Redesigning a Three-Helix Minibinder Against a Cyanophyceae Helix-Turn-Helix Protein

The surface at issue here is a chemical patchwork. The target, a helix-turn-helix domain protein from Cyanophyceae, presents mostly helical faces on which tyrosine, tryptophan, phenylalanine, leucine and methionine sit among arginines, lysines and glutamates. A binder has to cover the greasy and aromatic patches while answering the charges between them. The structures and the outcomes below all come from a structure prediction model; none was measured at the bench, so whether any of these designs truly binds is unknown.

Target sequence: MIRNKKQYEYTQELAKRCESTLAQYDAQDEEVKKNDPWWLVMRESIQSHLDTFRAEIAEYERLVECDRTLDLKIEVDSILELPRVLIKARIAAKMTQKELADRLGLEENRIKQYEDSDYQCASWVEIIDITEALAVELKTASFVVDFQEMEGRKSSLAEFVERQRKQLEFKAQRAEK

The starting binder is a 73-residue minibinder of three helices.

Starting design: MEEKMEKLLKKGEKIADEAIKSGNLDLLDALKKLFNRAPRLAKEEKDDPEAKEYIAEFHDLLSRALKEARNRL

This is the structural model for those sequences.
């Protein structure tokens, strides 16, 4: 996600270059498109990147332009999104990483490390402290323990292990060359 | 074909490393050009089962390079 103005401007330029690349793909002769069996796959890959950049740009603009006299609602489908909620809350508050660090008695570089890693380097206690410092409140959550998935985890795990094995075989064959 | 795809992927890895270090958007365009060459090599080996894996590796390389280069800003 976009976390600052420099990243915003960089992502805008990336989107512009993707648009130019897509225009070049679309301008190719129909004979070229027909004879290249990968034309659509390659085009869809560039389009997928462009869609991601546009979504990130729109979200950053929404956060920096929000009316701070109103509560900001951030709806997510998973607890895995909590790190991005914290980053979004900081951006919408127009709070720098230094200001957040100062509120917590931390060094600025520590907040940078948290955000660069999507808070993967943070303990649960640290995440709670940051959540409170940003005045983020959980309004509703519902959790399901999927006992059928737990019992079928062996087959799902077997599928995961098989995908990893195939990927490792491919990389090993590649390395032997 | 495998030798050509491997050589192309190694070149892409070098360009990605340079893009990450510099944040240079022109290197992103160079990486996209390499991504565009992979289908031409796959065409020479009709129905090559490994072509999909090489193309997936190019996509992953591009995605990682973009994320890491941006994170330096």
């Amino acid at each position: 996600m976009i976390r600052n103005k420099k990243q915003y401007e960089y992502t805008q330029e990336l989107a512009k270059r993707c648009e130019s690349t897509l225009a070049q793909y679309d301008a190719q002769d129909e004979e070229v498109k027909k004879n290249d069996p990968w034309w659509l796959v390659m085009r869809e890959s560039i389009q997928s990147h462009l869609d991601t950049f546009r979504a990130e740009i729109a979200e950053y603009e929404r956060l920096v332009e929000c009316d701070r006299t109103l509560d900001l609602k951030i709806e997510v489908d998973s607890i895995l999104e909590l790190p991005r909620v914290l980053i979004k809350a900081r951006i919408a508050a127009k709070m720098t990483q230094k200001e957040l660090a100062d509120r917590l008695g931390l060094e600025e570089n520590r907040i940078k490390q948290y955000e660069d890693s999507d808070y993967q380097c943070a303990s649960w206690v640290e995440i709670i402290d940051i959540t409170e410092a940003l005045a983020v409140e959980l309004k509703t959550a519902s959790f399901v323990v999927d006992f059928q998935e737990m019992e079928g985890r062996k087959s799902s795990l077997a599928e995961f292990v098989e995908r990893q094995r195939k990927q490792l075989e491919f990389k090993a064959q590649r390395a032997e060359k | 074909m495998e030798e050509k795809m491997e050589k192309l992927l190694k070149k892409g890895e070098k360009i990605a490393d340079e893009a990450i270090k510099s944040g240079n958007l022109d290197l992103l365009d160079a990486l996209k050009k390499l991504f565009n060459r992979a289908p031409r090599l796959a065409k020479e080996e009709k129905d090559d089962p490994e072509a999909k894996e090489y193309i997936a590796e190019f996509h992953d390389l591009l995605s990682r390079a973009l994320k890491e280069a941006r994170n330096r800003l």

In its modelled complex, helix 1 met target Arg174 with Glu6, Leu9 and Glu13. On helix 2, Leu25 lay among target Tyr10, Glu13, Leu14 and Arg17, Asp26 and Asp29 formed salt bridges with Arg17, and Phe35 and Pro39 covered Met42. Helix 3 ran from Ile55 on target Trp38, through His59 at Ser45 and His49, to Arg70 near the target's first helix. Each trial altered the incumbent, the best design so far, and only an improvement replaced it.

Trial 1 was Tyr54Phe. Binder Tyr54, on helix 3, lay against target Phe170 and Arg174. On this prediction, Tyr54Phe would make binding weaker, so the start remained the incumbent. The model gave no dependable placement for Phe54. The old contacts included no hydrogen bond from the lost hydroxyl, so they do not explain the result.

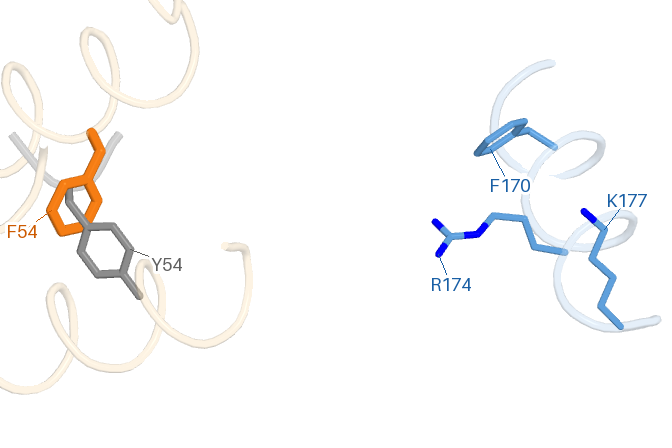
Tyr54Phe, with the old side chain in gray, the new one in orange, and target Phe170, Arg174 and Lys177 in blue. In every panel, a dashed line is a polar contact in that particular model; the text follows the consensus of the predictions, so the two can differ.

Trial 2 joined Lys43Ile + Arg70Glu. Lys43, on helix 2, sat against target Asp36. Arg70, near the end of helix 3, packed on Gln7 and Tyr10, hydrogen-bonded to Thr11, formed a salt bridge with Glu56, and made a backbone hydrogen bond to Gln7. The double variant was predicted to lose a great deal of affinity, and it was dropped. Neither new side chain could be placed reliably. Glu70 would probably repel target Glu56, though the pair does not show how much Ile43 contributed.

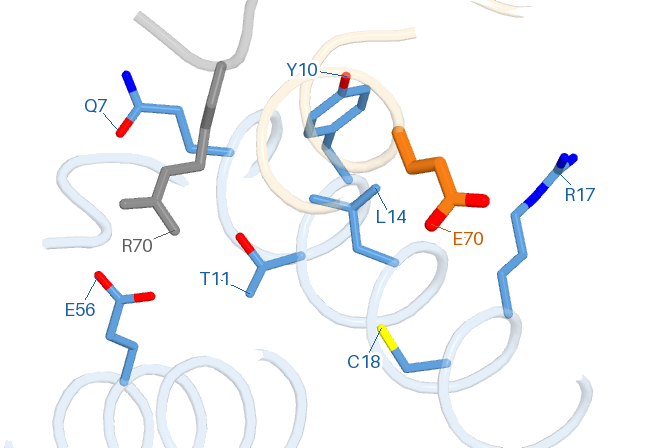
Arg70Glu laid onto the earlier design's pose, near target Gln7, Tyr10, Thr11 and Glu56.

Trial 3 tested the same helix 3 position alone, with Arg70Pro, putting the same set of contacts at stake. Per the model, Arg70Pro probably lowers affinity for the target, and by a wide margin; the incumbent stood. No trustworthy pose emerged. Proline carries no charge to pair with Glu56 and suits a helix poorly, which may account for the loss.

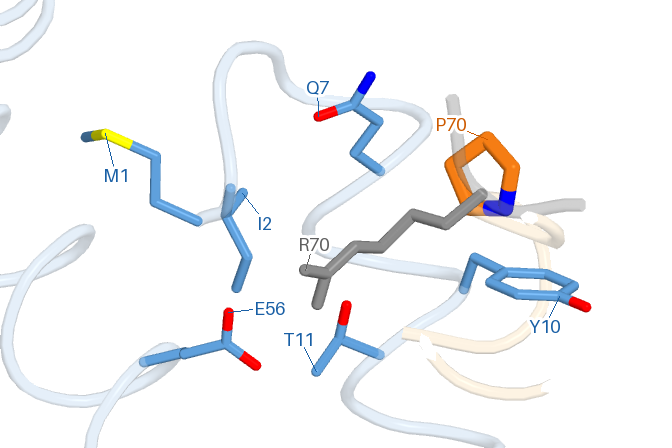
Arg70Pro laid onto the earlier design's pose, near target Gln7, Tyr10, Thr11 and Glu56.

Trial 4 was Gly23Phe + Leu73Phe. Gly23, in the loop before helix 2, only grazed target Tyr10. Leu73, the last residue, packed on Lys6 and Tyr10 and made a backbone hydrogen bond to Asn4. Under this pair, the computed affinity of the binder moved downward, and the start was kept. The new positions were not resolved with confidence. Two bulky rings may have been hard to fit near Tyr10, but the trial cannot say which one mattered.

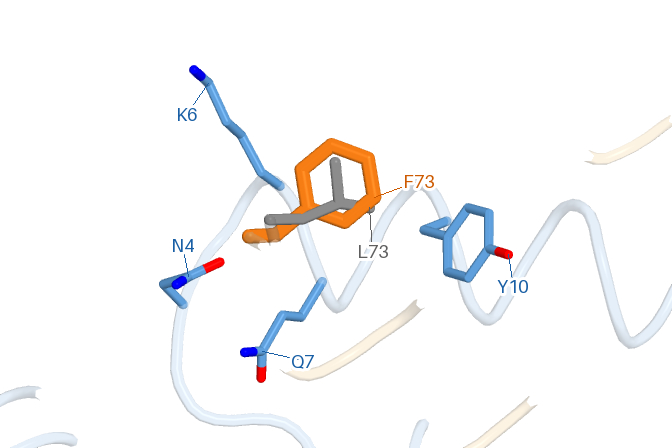
Leu73Phe, with target Asn4, Lys6, Gln7 and Tyr10.

Trial 5 combined Asp26Ser + Glu53Pro. Asp26, on helix 2, formed a salt bridge with target Arg17; Glu53, early in helix 3, packed on Phe170. The two substitutions left the binder's predicted hold on the target looser than the incumbent's, so neither was carried forward. The variant's interface stayed unclear. Serine cannot supply the lost charge and proline is awkward in a helix; either could have contributed.

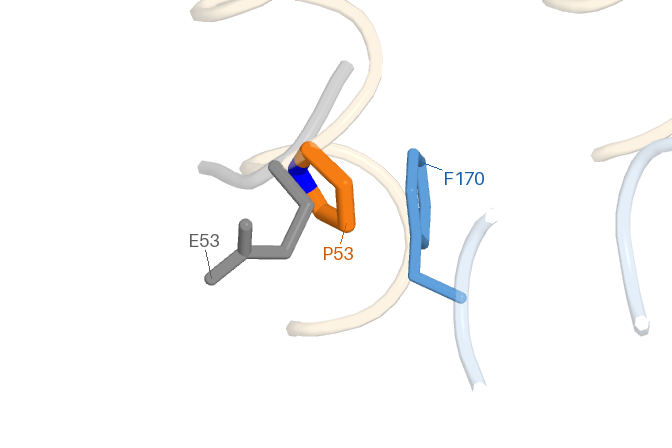
Glu53Pro laid onto the earlier design's pose, beside target Phe170.

Trial 6 was Leu66Met + Leu73Gln. Leu66, on helix 3, packed on target Leu14, while Leu73 still had the contacts described in trial 4. With both substitutions present, the binder's modelled hold on the target tightened greatly, and this design became the incumbent. Met66 reached Leu14, His49 and Phe53, and Gln73 packed on Lys6, Gln7 and Tyr10 but gave up the backbone bond to Asn4. Gly23 gained a backbone hydrogen bond to Tyr10, and Ala69 now packed there too. Methionine's long, flexible side chain plausibly suits this greasy pocket, but the gain belongs to the pair.

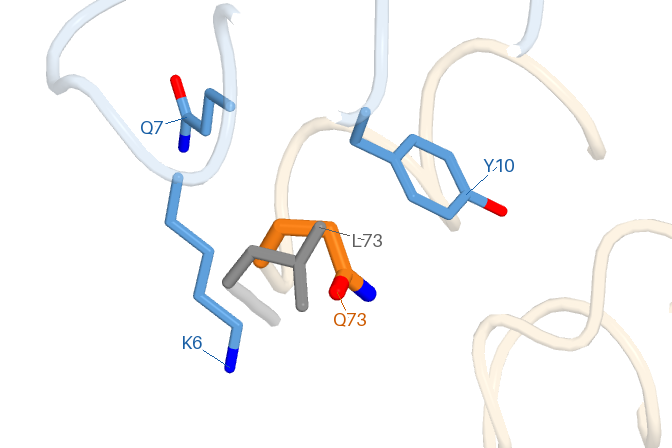
Leu73Gln, with target Lys6, Gln7 and Tyr10.

Trial 7 was Gly23Ile + Ile55Leu. Gly23 held its new backbone hydrogen bond to target Tyr10, and Ile55, on helix 3, packed on Trp38. On this prediction, the pair would make binding far weaker; the trial 6 design stayed in place. No settled arrangement was found. Isoleucine is much bulkier than glycine and may have crowded the loop, although the leucine was not tested separately.

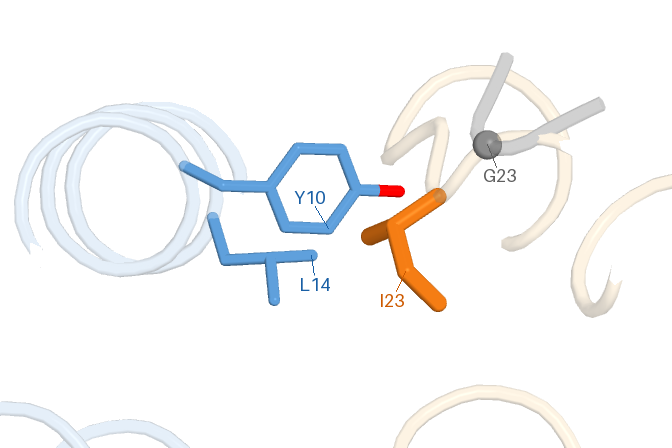
Gly23Ile laid onto the earlier design's pose, near target Tyr10 and Leu14.

Trial 8 was His59Asn. His59, midway along helix 3, hydrogen-bonded to target Ser45 and packed against it. The His59Asn variant was predicted to lose affinity heavily, and the incumbent was retained. Asn59 had no reliable pose. Asparagine is polar but smaller and not aromatic, so it probably fills the space beside Ser45 less well.

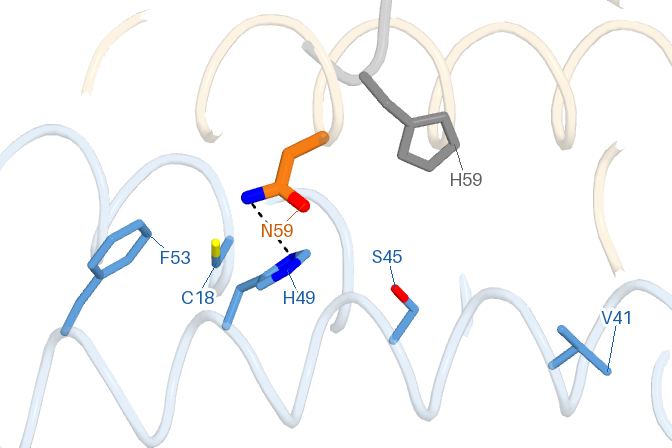
His59Asn, with target Ser45, His49 and nearby residues.

Trial 9 paired Leu25Phe + Arg70Tyr. Leu25, at the start of helix 2, packed on target Tyr10, Glu13, Leu14 and Arg17. Arg70 kept its hydrogen bond to Thr11 and salt bridge with Glu56, and packed on Gln7, Tyr10 and Leu14. Per the model, the pair probably lowers affinity sharply, and it was discarded. The interface could not be read with confidence. Tyrosine lacks the positive charge that met Glu56, a likely part of the loss, but Phe25 may share the blame.

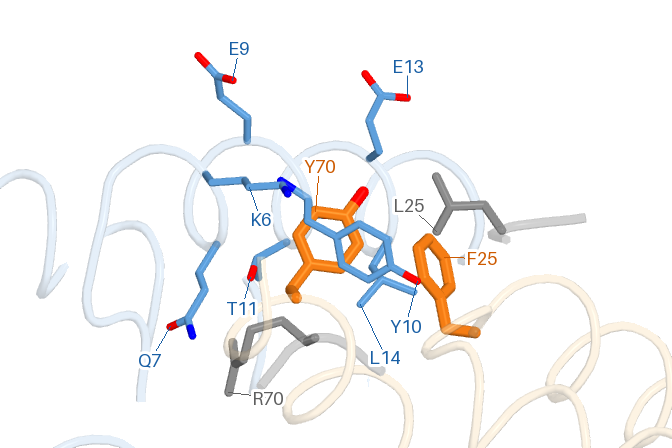
Arg70Tyr and Leu25Phe laid onto the earlier design's pose, near target Gln7, Tyr10, Glu13 and Leu14.

Trial 10 was Leu25Tyr + Ala42Phe. Leu25 had the same four neighbours as before, and Ala42, further along helix 2, came only marginally close to target Trp38. Under these substitutions, the computed affinity moved far downward, leaving the incumbent unchanged. Neither aromatic residue was placed dependably. Both are much larger than what they replaced, so crowding is a reasonable guess, with no way to divide it between them.

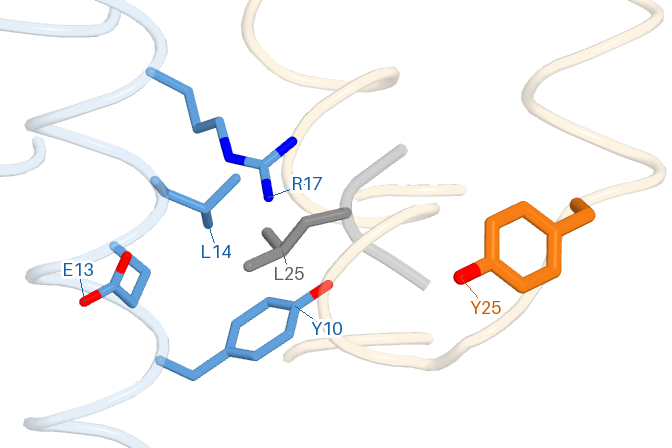
Leu25Tyr laid onto the earlier design's pose, near target Tyr10, Glu13, Leu14 and Arg17.

Trial 11 was Asp29Glu. Asp29, on helix 2, packed on target Arg17 and formed a salt bridge with it. Asp29Glu left the predicted hold much looser than the incumbent's, and was not kept. Glu29 had no certain position. The charge was preserved, so the extra length of glutamate is the likelier difficulty.

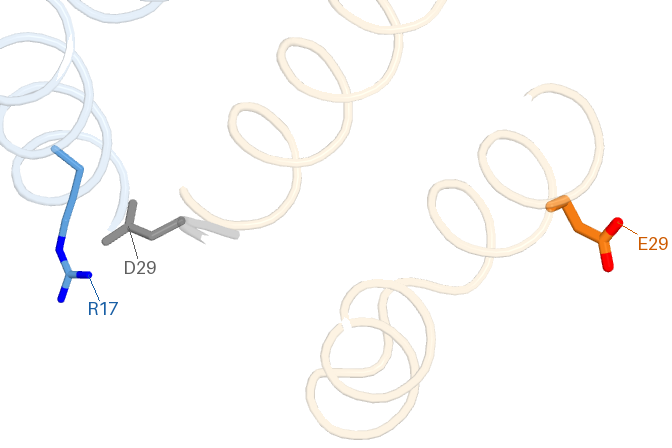
Asp29Glu laid onto the earlier design's pose, beside target Arg17.

Trial 12 was Asp29Tyr + Ala42Thr, again placing the Arg17 salt bridge and the slight approach to Trp38 at stake. With both present, the modelled hold on the target loosened greatly, and the incumbent survived. The model offered no firm pose. Tyrosine has no negative charge to offer Arg17, which may matter most, but Thr42 was not isolated.

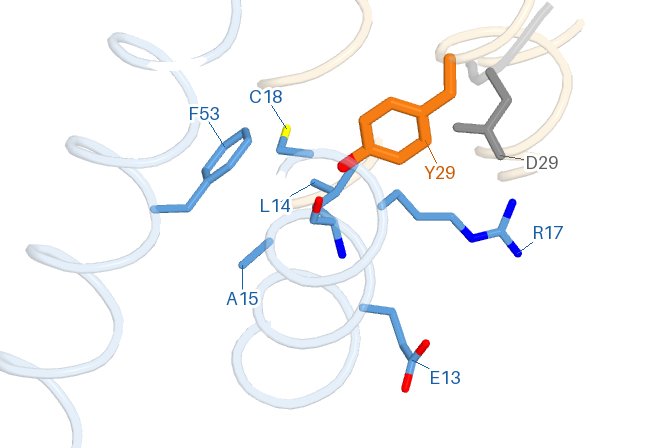
Asp29Tyr laid onto the earlier design's pose, near target Glu13, Leu14, Arg17 and Cys18.

Trial 13 was Arg70Lys, a substitution that keeps the positive charge where Arg70 met Glu56, Thr11, Gln7, Tyr10 and Leu14. On this prediction, Arg70Lys would make binding far weaker, so arginine stayed. Lys70 could not be placed with confidence. Lysine's smaller, simpler head group probably cannot replace all of arginine's contacts at once.

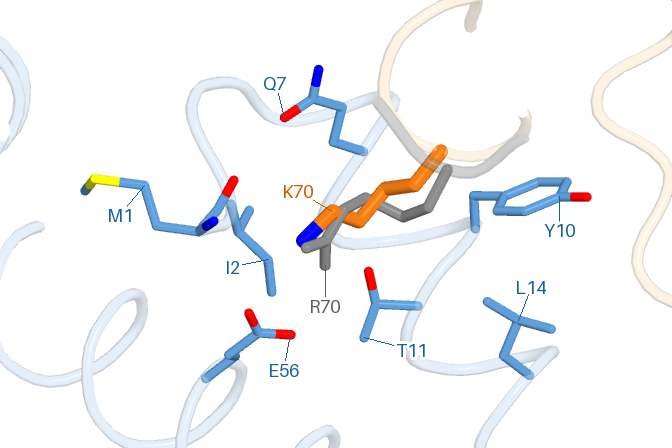
Arg70Lys laid onto the earlier design's pose, near target Gln7, Tyr10, Thr11, Leu14 and Glu56.

Trial 14 was Lys32Phe. Lys32, on helix 2, only skirted target Arg17, Cys18 and Thr21. The Lys32Phe variant was predicted to gain affinity, a plain improvement, and became the incumbent. Phe32 packed on Arg17, Cys18, Thr21 and Ile46, while Leu28 gained contact with Tyr10 and Phe35 with Ile46. Asp26 lost its salt bridge with Arg17, and Leu25 its contact with Leu14. A large nonpolar ring probably suits this spot better than a lysine beside an arginine.

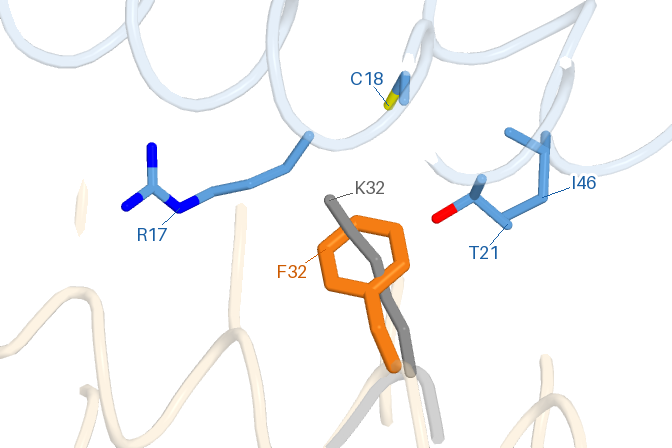
Lys32Phe, with target Arg17, Cys18, Thr21 and Ile46.

Trial 15 was Asp48Pro, in the loop between helices 2 and 3, where Asp48 had no steady contact with the target. Per the model, Asp48Pro probably does not alter affinity appreciably, and the incumbent was kept. Pro48 touched nothing on the target either. Glu50 gained contact with Phe170 as Ala42 lost Trp38, and a near-neutral result fits a position away from the interface.

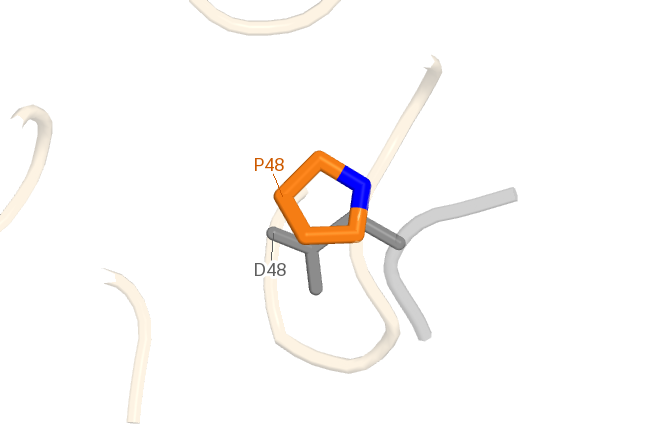
Asp48Pro, with no target residue close enough to be drawn.

Trial 16 was Ala69Gln. Ala69, on helix 3, packed on target Tyr10. Under Ala69Gln, the computed affinity moved far downward, and the substitution was rejected. Gln69 still packed on Tyr10 and even added a hydrogen bond to it, but Gly23 lost its backbone hydrogen bond there, Leu28 lost Tyr10 and Phe32 lost Cys18. The larger side chain probably disturbed its neighbours.

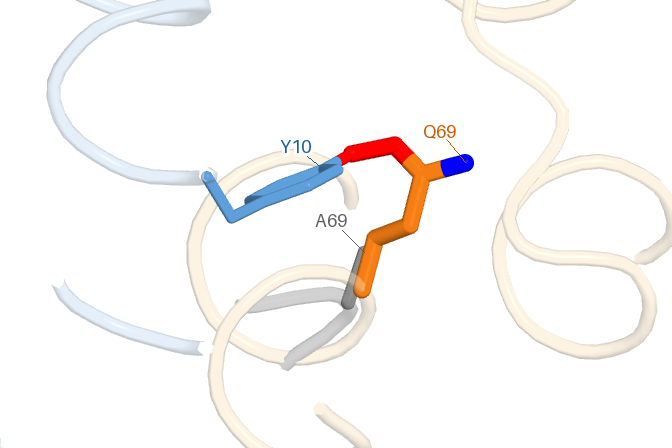
Ala69Gln, beside target Tyr10.

Trial 17 was Asn71Asp. Asn71, near the end of helix 3, made a backbone hydrogen bond to target Gln7. Asn71Asp left the predicted hold about as it was, so the incumbent did not change. Asp71 kept that bond and added another from its backbone to Arg3. Because the listed contacts run through the backbone, the side chain's identity may matter little.

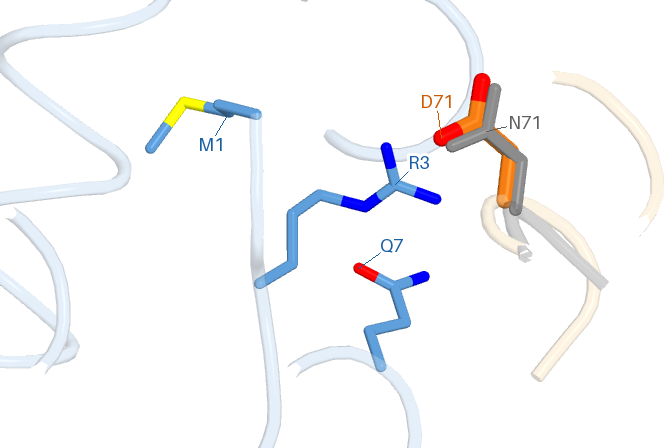
Asn71Asp, with target Met1, Arg3 and Gln7.

Trial 18 was Leu28Val + Met66Phe. Leu28, on helix 2, packed on target Tyr10, and Met66 packed on Leu14, His49 and Phe53. With both present, the modelled hold on the target loosened, and the incumbent remained. Phe66 kept all three of its neighbours, but Val28 barely approached Tyr10, Arg70 lost Leu14, and Gln73 lost its backbone bond to Asn4. Valine's shorter side chain may explain part of this; the pair leaves the rest open.

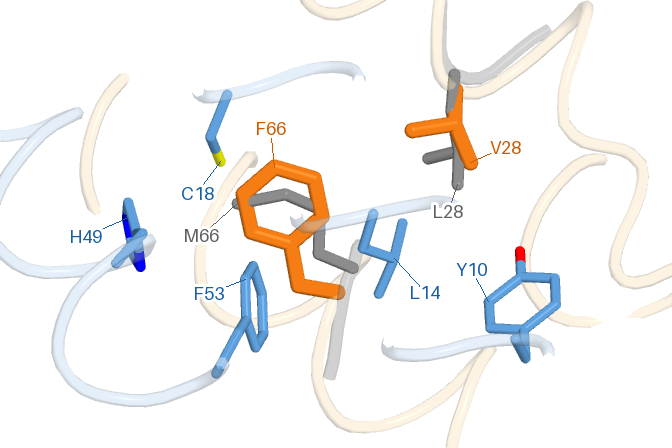
Met66Phe and Leu28Val, with target Tyr10, Leu14, His49 and Phe53.

The best design overall was therefore the one from trial 14, carrying Leu66Met, Leu73Gln and Lys32Phe, and predicted to bind far more strongly than the start.

Final design: MEEKMEKLLKKGEKIADEAIKSGNLDLLDALFKLFNRAPRLAKEEKDDPEAKEYIAEFHDLLSRAMKEARNRQ

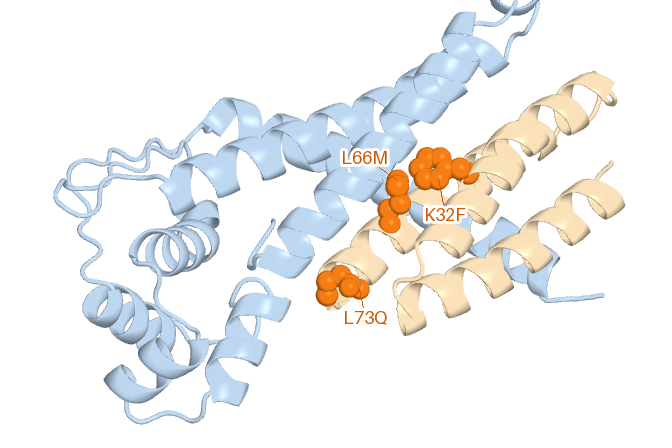
The whole final complex, with the target in pale blue, the binder in pale orange, and the side chains that differ from the start as orange spheres.

Taken together, the predictions favor a binder that matches this patchwork residue by residue. Position 70 wants arginine: proline and lysine each failed alone, and glutamate and tyrosine failed in pairs, so positive charge by itself does not seem to be enough beside target Glu56, Thr11 and Tyr10. Position 29 wants aspartate facing Arg17; glutamate lost heavily alone, and tyrosine did so in a pair. Position 59 favors histidine over asparagine at Ser45, and position 54 favors tyrosine over phenylalanine, for reasons the contacts leave unclear.

Greasy side chains pay off where there is room for them. Phenylalanine at 32 is the clearest case, lying across Arg17, Cys18, Thr21 and Ile46. Methionine at 66 and glutamine at 73 are favored as a pair, with their separate shares unknown. Around Tyr10, small residues look safer: alanine at 69 beat glutamine outright, while bulk at Gly23 appeared only in losing pairs. Leucine at 25 is likewise best left alone, though its aromatic replacements were never tested singly. Positions 48 and 71 tolerated the one change each received, which makes them reasonable places for further variation. What to avoid, on these predictions, is disturbing the arginine and aspartate anchors or crowding the surface around Tyr10.